# Designing an antibody Fv against the reductase component of p-hydroxyphenylacetate 3-hydroxylase

The target, from Pseudomonadota, with residues written without a prefix: MFEPSPERFRAALGRFATGVTIVTARAADGAPVGLTANSFNSVSLEPPLVLWSLALRSRALPVFESAAHYAIHVLGVTQQALAQRFASRQADRWAGVAWTPNADGVPLLPDCAAVFECRSRSRYVEGDHVILVAEVLRCRHDGTASPLLYHGGRFYTEHPL

The starting Fv, with heavy (H:) and light (L:) chains each numbered sequentially: VH: QVQLVESGAEVKKPGSSVKVSCKASGGTSKIYIISWVRQAPGRGLEWMGRFVSLGGKTNYAQNFPGRVTITADKSTSTVYMELRSLTSDDTAVYYCARADPGISLSVWGQGTMVTVSS VL: AIRMTQSPSTLSASVGDRVTITCRASQTIDEYLAWYQQKPGKAPKLLIYDADELHSGVPSRFSGSGSGTEFTLTISSLQPDDFATYYCQQDYDQLNLTFGQGTRLEIK

Modelled complex:
């Protein structure tokens, strides 16, 4: 039996290795928005559903409250700097970042290990986050990309056992 | 500029209830997350609960067990707080306050004085 | 509930003084601390959020610092308009926001 103090809970969560994603959308004024997330998970194959969670205190919350579409990018090992950029507080996250809009106007980042082009489906507020469920309209992957991994507060990539 | 405009002062008898409204108007009139905070005369600030516009979730402070209900009408950008089973200890100014995304309670209503007396 | 304790309860100071108010949390709240100023008969006004971020329109003589459990609000050169009560508030636990008991700043 153990109490989940903030420190103990974070330490326990950090033992679960995750991939790293960047989620992108358009703000109401047309500006690109993006943030780094490691809460991505699959939900369903039929229909094709994924989820991720967003902090209620995030400055991106209004964008995802109203956005009908967004994209989730699974990052490769060469994209650590991009992951750090979209996790940072800097005001000009998009300066110098290459992207192109998809059919729904959503910013797509190049050279990712996988991309999921999503339609917002449902939202569930729990505690200090919202769980965002999306239907995947289009997806693609690069089987040659080594993944960017996050474990214990640090970035890694795979090594075969 | 966004403003939170609360309903007018009320005088209530013990045992009754009060419902205070909070309307977001001007600028960006979205609700986002609205908290209710009260202040008894000469006393400090006491959080009562919140409404999260995304998903319609509410949460309540435990020191008002079963006495507070927060509701909203998104079409009019209005949030309501109802406090039931009033006692004289509930005499206070009742504020609504909006937490703008990434910022703490940045926009406050003018306050609604509720006086509970026999 | 996360208890917020301010010190001092009352502070007297002269115009031009450097003033420091402290706030202690009963557990870590990371940087999720806000400071409010309240004048009699008025709603609270946000001064600082995230421990050290100055809110728009707040004079630069106000600053905040700290993380974890210990936080300070500093007024670098006290002005007559700064007479007020100051409250700290944590929003680490967004389901149970709590305020300090307040610090009344009196101008000597």
């Amino acid at each position: 039996m153990f109490e989940p103090s903030p420190e103990r809970f974070r330490a326990a969560l950090g033992r679960f290795a995750t991939g790293v994603t960047i989620v992108t959308a358009r703000a109401a004024d047309g500006a690109p928005v993006g943030l780094t997330a490691n809460s991505f998970n699959s939900v369903s194959l039929e229909p094709p559903l994924v989820l991720w969670s967003l902090a209620l205190r995030s400055r991106a919350l209004p964008v995802f409250e109203s956005a009908a579409h967004y994209a989730i990018h699974v990052l490769g090992v060469t994209q650590q700097a991009l992951a750090q950029r979209f996790a940072s507080r800097q005001a000009d996250r998009w300066a110098g970042v290459a992207w192109t809009p998809n059919a729904d106007g959503v910013p797509l980042l190049p050279d990712c290990a996988a991309v999921f082009e999503c339609r917002s489906r449902s939202r569930y507020v729990e505690g200090d986050h919202v769980i965002l469920v999306a239907e995947v309209l289009r997806c693609r992957h690069d089987g040659t990309a080594s993944p960017l991994l996050y474990h214990g507060g640090r970035f890694y990539t795979e090594h075969p056992l | 500029q966004v403003q939170l405009v609360e309903s007018g002062a009320e005088v209530k008898k013990p045992g009754s209830s009060v419902k205070v409204s909070c309307k977001a108007s001007g600028g960006t009139s979205k609700i986002y997350i609205i908290s209710w905070v009260r202040q008894a005369p000469g006393r400090g600030l006491e959080w009562m609960g919140r409404f999260v516009s995304l998903g319609g979730k509410t949460n309540y402070a435990q020191n008002f067990p079963g006495r507070v209900t927060i509701t909203a009408d998104k079409s009019t950008s209005t949030v309501y707080m109802e406090l039931r089973s009033l006692t004289s200890d509930d005499t206070a100014v009742y504020y609504c306050a909006r937490a703008d995304p990434g910022i703490s309670l940045s926009v406050w209503g003018q306050g609604t004085m509720v006086t509970v007396s026999s | 509930a996360i208890r917020m304790t301010q010190s001092p309860s009352t502070l007297s100071a002269s115009v031009g003084d450097r003033v420091t108010i402290t706030c202690r949390a009963s557990q870590t709240i990371d940087e999720y601390l806000a400071w409010y100023q309240q004048k009699p008969g008025k709603a609270p006004k946000l001064l600082i959020y995230d421990a050290d971020e100055l809110h728009s329109g707040v004079p630069s003589r106000f600053s905040g610092s700290g993380s974890g459990t210990e936080f300070t609000l500093t007024i670098s050169s006290l002005q007559p308009d700064d007479f007020a009560t100051y409250y700290c508030q944590q929003d680490y636990d967004q389901l149970n926001l709590t305020f300090g008991q307040g610090t009344r700043l009196e101008i000597k």

All structures and changes in binding described here are computed, not measured.

## Variant 1

Would L:Gln27Tyr make the antibody bind better or worse than the starting sequence?

Prediction: Neither; about the same. In CDR-L1, glutamine only grazes Pro6, whereas tyrosine lies against Pro6 and Glu7 on a target helix. Some heavy-chain packing is rearranged too, and the added ring brings no net benefit. The starting design remains the parent sequence.

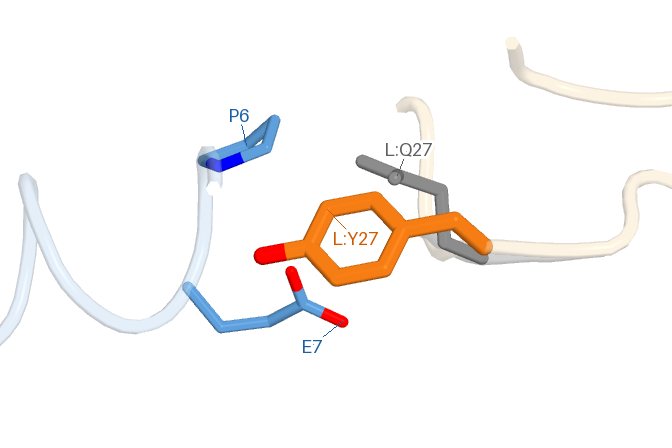
L:Gln27Tyr beside Pro6 and Glu7, with the old binder overlaid on the new pose, the old side chain gray, the new one orange and target residues blue. These views use one predicted model apiece and draw its polar contacts as dashes; a bond that most other predictions lack is treated as absent in the text.

## Variant 2

Is a variant with H:Ile31Asn, H:Val52Ile and L:Asp91Tyr worth synthesizing for tighter binding?

Prediction: No, it probably binds far worse, and it is dropped. In the parent, H:Ile31 has no steady contact, H:Val52 brushes Leu56 and Val125, and L:Asp91 in CDR-L3 makes a backbone hydrogen bond with Arg57. The variant cannot be placed confidently on the target, so its contacts are unknown. A bulky tyrosine might disrupt the fit at Arg57, but any of the mutations could be responsible.

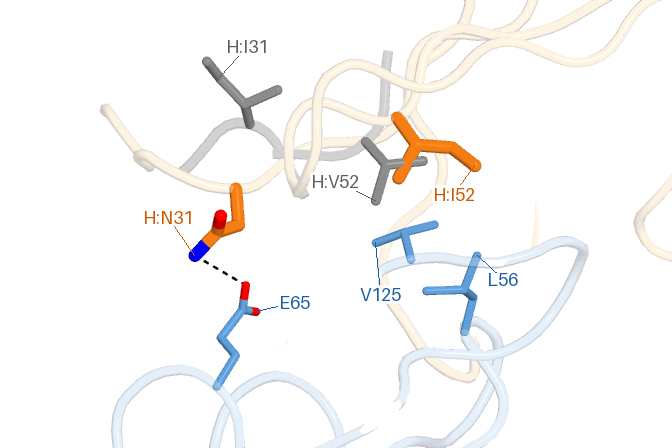
H:Val52Ile and H:Ile31Asn, shown with Leu56, Glu65 and Val125.

## Variant 3

What is the expected effect of L:Tyr92Leu on binding?

Prediction: Essentially none is expected. This CDR-L3 position rests against Pro6 with either side chain, which suggests that the contact needs nonpolar surface more than an aromatic ring. The parent sequence is kept.

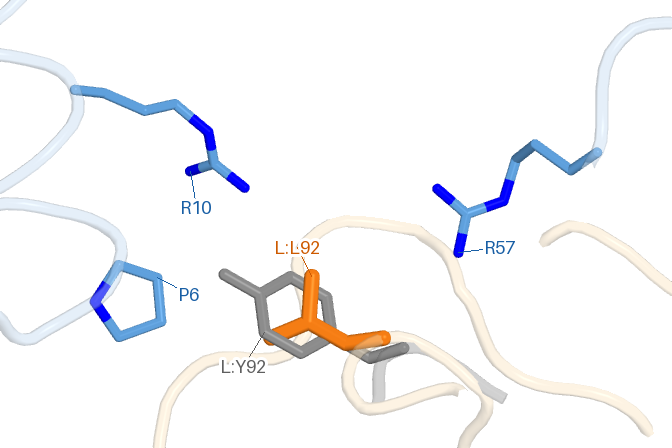
L:Tyr92Leu, shown with Pro6, Arg10 and Arg57.

## Variant 4

Suppose H:Ile33Leu and H:Ile103Leu were introduced. What would happen to binding?

Prediction: Probably little change. H:Leu33 in CDR-H1 turns a glancing contact with Leu56 into proper packing, while H:Leu103 in CDR-H3 gives up a faint touch on Arg59. CDR-H1 also gains hydrogen bonds to Glu65 and packing on Leu61, but H:Tyr32 leaves Pro62, and H:Leu54 leaves Glu65 and Val130. Gains and losses seem to cancel, and neither mutation is kept.

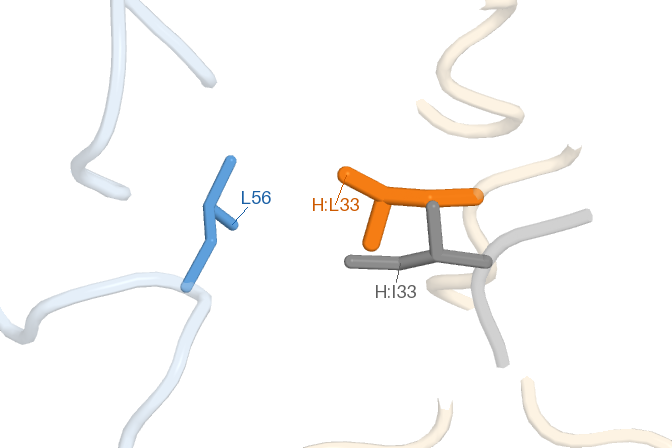
H:Ile33Leu, shown with Leu56.

## Variant 5

Would you expect H:Ile33Ala, L:Glu31Ala and L:Tyr92His together to destabilise the complex?

Prediction: Yes, the complex is likely destabilised, so the parent sequence stays. H:Ala33 loses the light contact with Leu56, and position L:31 has no steady partner before or after. L:His92 keeps the packing on Pro6 and adds a hydrogen bond to Arg10 and a backbone one with Arg57. These contacts do not explain the decline, although shrinking H:Ile33 might leave its surroundings less well supported.

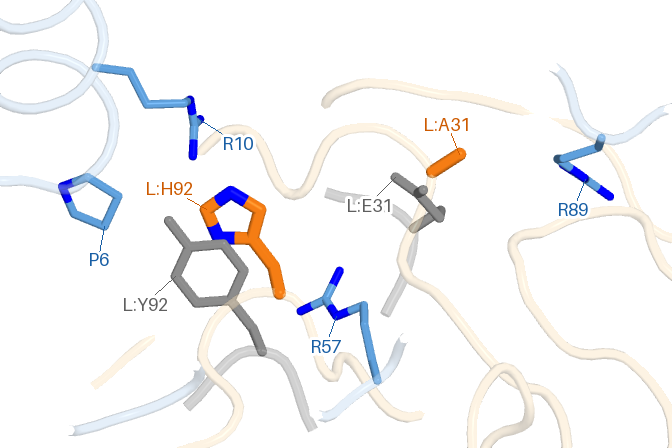
L:Tyr92His and L:Glu31Ala, shown with Pro6, Arg10, Arg57 and Arg89.

## Variant 6

True or false: H:Ile31Tyr would cost the antibody some binding.

Prediction: False; it is expected to gain binding. Isoleucine at this CDR-H1 position has no steady contact, but tyrosine packs against Leu61, Pro62 and Glu65 and hydrogen-bonds to Glu65. A broad ring with a polar tip appears well suited to this helical patch, where nonpolar residues sit beside an acid. Nearby, H:Pro101 gains contact with Leu61 as H:Tyr32 releases Pro62. This variant becomes the parent sequence.

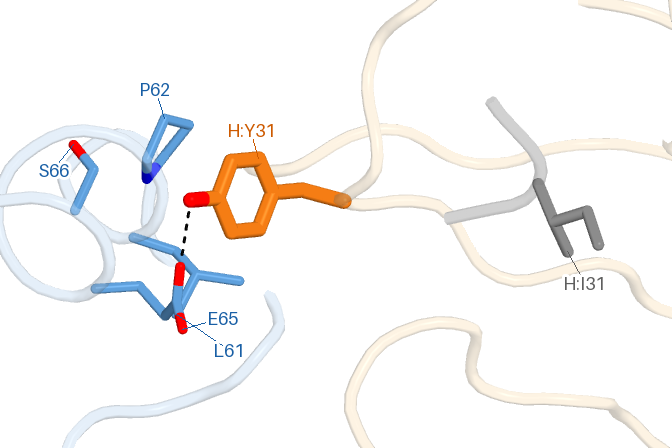
H:Ile31Tyr beside Leu61, Pro62, Glu65 and Ser66, with the old binder overlaid on the new pose.

## Variant 7

Would the L:His55Leu variant bind better or worse than the parent sequence?

Prediction: About the same. Neither side chain at this CDR-L2 position engages the target steadily. Elsewhere, H:Lys57 loses a hydrogen bond to the Val125 backbone at no evident cost. The mutation is not carried forward.

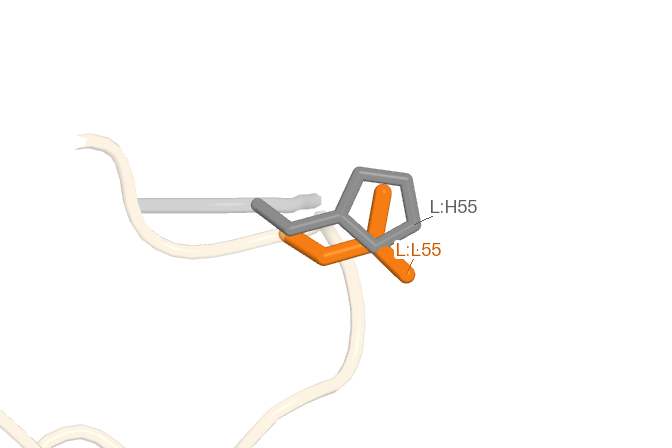
L:His55Leu, with no target residue close enough to be drawn.

## Variant 8

If the goal is tighter binding, is H:Ile34Leu with H:Gly56Asp worth making?

Prediction: Yes, it likely binds better, and it becomes the parent sequence. Neither position, in CDR-H1 and CDR-H2 respectively, has a steady target contact before or after. Arg59 trades a salt bridge with L:Asp50 for a hydrogen bond with L:Tyr49, and the bond from H:Lys57 to the Val125 backbone disappears. The contacts leave the gain unexplained; an indirect effect on loop shape is possible.

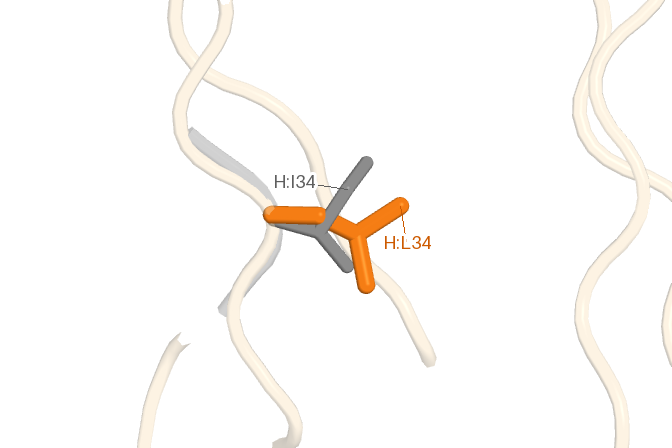
H:Ile34Leu, with no target residue close enough to be drawn.

## Variant 9

In short, what should H:Arg50His, H:Leu54Val and L:Tyr49Phe do to binding?

Prediction: They are expected to diminish it, and all are discarded. In CDR-H2, histidine loses arginine's hydrogen bond to the Gly127 backbone, and valine keeps Glu65 and Val125 but no longer reaches Leu61 or Val130. In the framework, L:Phe49 lacks the hydroxyl that bonded to Arg59. The H:Lys30 salt bridge with Glu65 also goes, though L:Asp50 pairs with Arg59 again. Each mutation shortens a contacting side chain, so the cost may be shared.

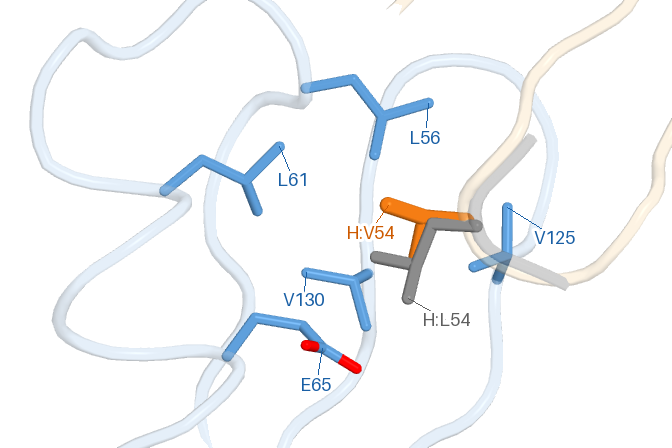
H:Leu54Val, shown with Leu56, Leu61, Glu65, Val125 and Val130.

## Variant 10

Suppose the antibody carried H:Ser53Ala, L:Glu31Asp and L:Asp93Ile. How would its binding respond?

Prediction: It would likely improve, and this becomes the parent sequence. L:Asp31 in CDR-L1 forms a salt bridge with Arg89 that the longer glutamate did not. L:Ile93 in CDR-L3 packs on Pro6 as aspartate did, but offers the proline a nonpolar partner. Position H:53 has no steady contact either way. L:Tyr92 comes off Pro6, and L:Tyr49 loses its bond to Arg59. Both light-chain mutations are plausible contributors, but neither is tested alone.

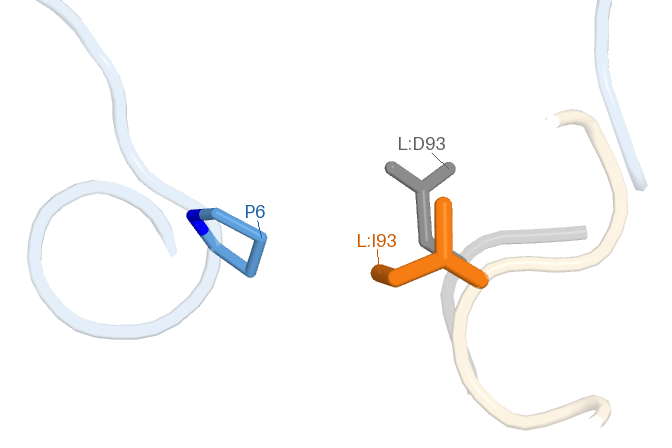
L:Asp93Ile, shown with Pro6.

## Variant 11

Would H:Tyr31Asn combined with L:Tyr92Lys destabilise the complex?

Prediction: Yes, probably by a large margin, and the parent sequence is kept. H:Asn31 still touches and hydrogen-bonds to Glu65 but no longer covers Leu61 and Pro62, and the H:Lys30 salt bridge is lost. L:Tyr92, which in this parent hydrogen-bonds to Arg10, gives way to a positive charge beside that arginine. Lost packing and repulsion may together outweigh the new bonds, including one between H:Lys57 and Glu126.

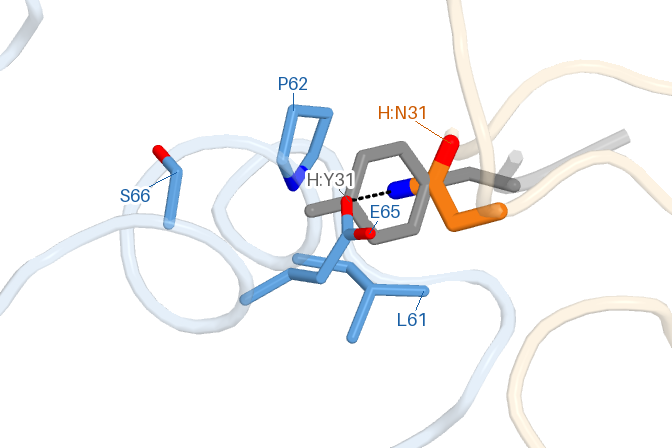
H:Tyr31Asn, shown with Leu61, Pro62, Glu65 and Ser66.

## Variant 12

True or false: L:Gln27Tyr would weaken the binding of the current parent sequence.

Prediction: False; binding is expected to stay about level. Glutamine now already rests on Glu7, and tyrosine adds packing on Pro6 and a hydrogen bond to the Glu7 backbone. As in variant 1, extra contact here seems to count for little, so glutamine stays.

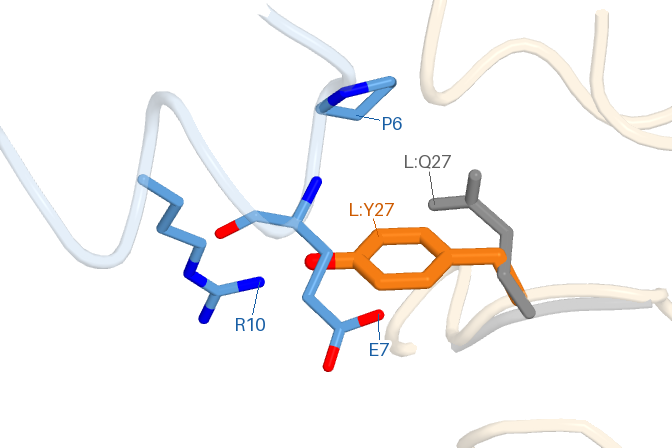
L:Gln27Tyr, shown with Pro6, Glu7 and Arg10.

## Variant 13

Would a variant with H:Pro101Val and L:Tyr32Phe bind better or worse than the parent sequence?

Prediction: Worse, and it is set aside. H:Val101 in CDR-H3 keeps proline's packing on Leu61 and Pro62 and adds Arg59, while L:Phe32 in CDR-L1 lies against Arg57 as tyrosine did. No lost contact accounts for the result. Proline's rigidity or tyrosine's hydroxyl may matter, but this variant cannot separate them.

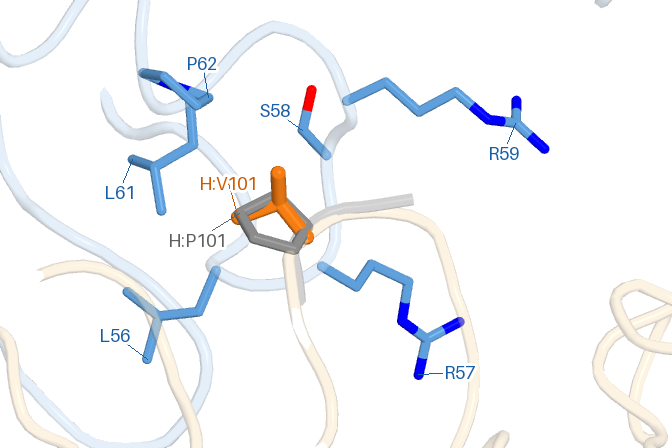
H:Pro101Val, shown with Leu56, Arg57, Ser58, Arg59, Leu61 and Pro62.

## Variant 14

Is the combination of H:Leu54Tyr, H:Lys57Asp and L:Asp50Asn worth synthesizing for tighter binding?

Prediction: No, it probably binds worse, so the parent sequence stands. H:Tyr54 extends leucine's packing to Leu56 and Val130 and hydrogen-bonds to Glu65. However, H:Asp57 loses lysine's contact with Val125, and both H:Arg50 and L:Leu95 let go of Gly127. In CDR-L2, neutral L:Asn50 merely rests on Arg89, without aspartate's backbone hydrogen bond there or its salt bridge to Arg59, which L:Glu53 takes over. These losses could mask any benefit from the tyrosine.

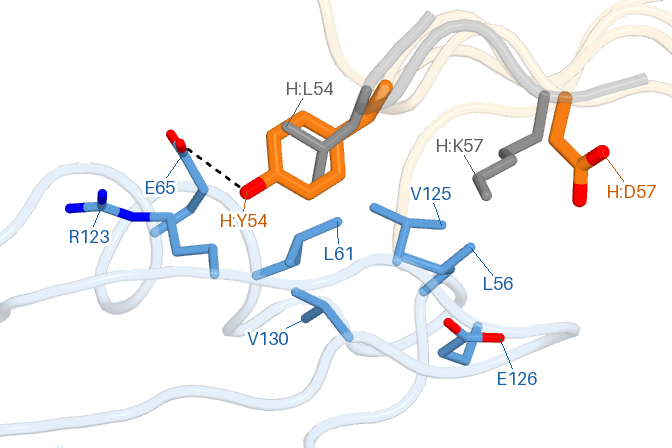
H:Leu54Tyr and H:Lys57Asp, shown with Leu56, Glu65, Val125, Glu126 and Val130.

## Variant 15

What effect on binding is expected from H:Tyr31Ala?

Prediction: It is expected to diminish binding, and tyrosine is retained. Alanine touches only Leu61, giving up Pro62 and both the packing and the hydrogen bond with Glu65. H:Lys30 also loses its salt bridge to Glu65, and new contacts from H:Leu54 and H:Lys57 do not compensate. Made alone, this mutation supports the inference that the tyrosine side chain itself matters.

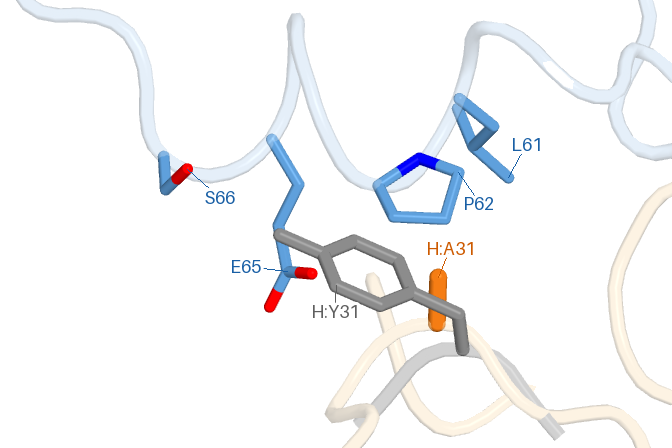
H:Tyr31Ala, shown with Leu61, Pro62, Glu65 and Ser66.

## The final design

The best design is variant 10, which has a confidently modelled interface and is predicted to bind far better than the start. It carries H:Ile31Tyr, H:Ile34Leu, H:Ser53Ala, H:Gly56Asp, L:Glu31Asp and L:Asp93Ile.

Its sequence: VH: QVQLVESGAEVKKPGSSVKVSCKASGGTSKYYILSWVRQAPGRGLEWMGRFVALGDKTNYAQNFPGRVTITADKSTSTVYMELRSLTSDDTAVYYCARADPGISLSVWGQGTMVTVSS VL: AIRMTQSPSTLSASVGDRVTITCRASQTIDDYLAWYQQKPGKAPKLLIYDADELHSGVPSRFSGSGSGTEFTLTISSLQPDDFATYYCQQDYIQLNLTFGQGTRLEIK

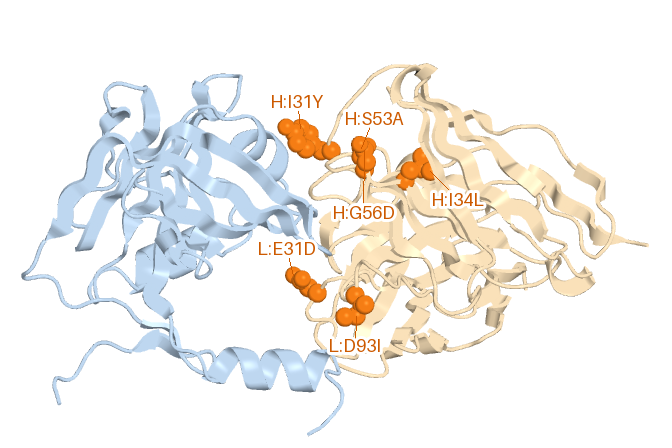
The whole final complex, with the target pale blue, the binder pale orange and side chains that differ from the start as orange spheres.

## What this target wants from a binder

The predictions most clearly favor tyrosine at H:31, covering Leu61 and Pro62 and hydrogen-bonding to Glu65. Isoleucine and alanine both do worse there. H:Lys30 pairs with the same glutamate, and H:Pro101 packs on the same helix.

The target's arginines appear to favor acidic partners: L:Asp30 for Arg10, L:Asp50 for Arg59, and L:Asp31, L:Asp52 and L:Glu53 for Arg89. Arg57 is held by the ring of L:Tyr32 and by backbone hydrogen bonds with H:Gly102 and L:Asp91. Pro6 accepts nonpolar packing, supplied by L:Ile93. Around Val125 and Gly127, the favored designs keep the reach of H:Leu54, H:Lys57 and H:Arg50, with L:Leu95 alongside.

On the weaker evidence of combined mutations, the predictions argue against a positive charge at L:92, a neutral residue at L:50, shorter side chains at those CDR-H2 contacts, and replacing L:Asp91, H:Pro101 or L:Tyr32. Added contacts alone, as with tyrosine at L:27, need not improve predicted binding.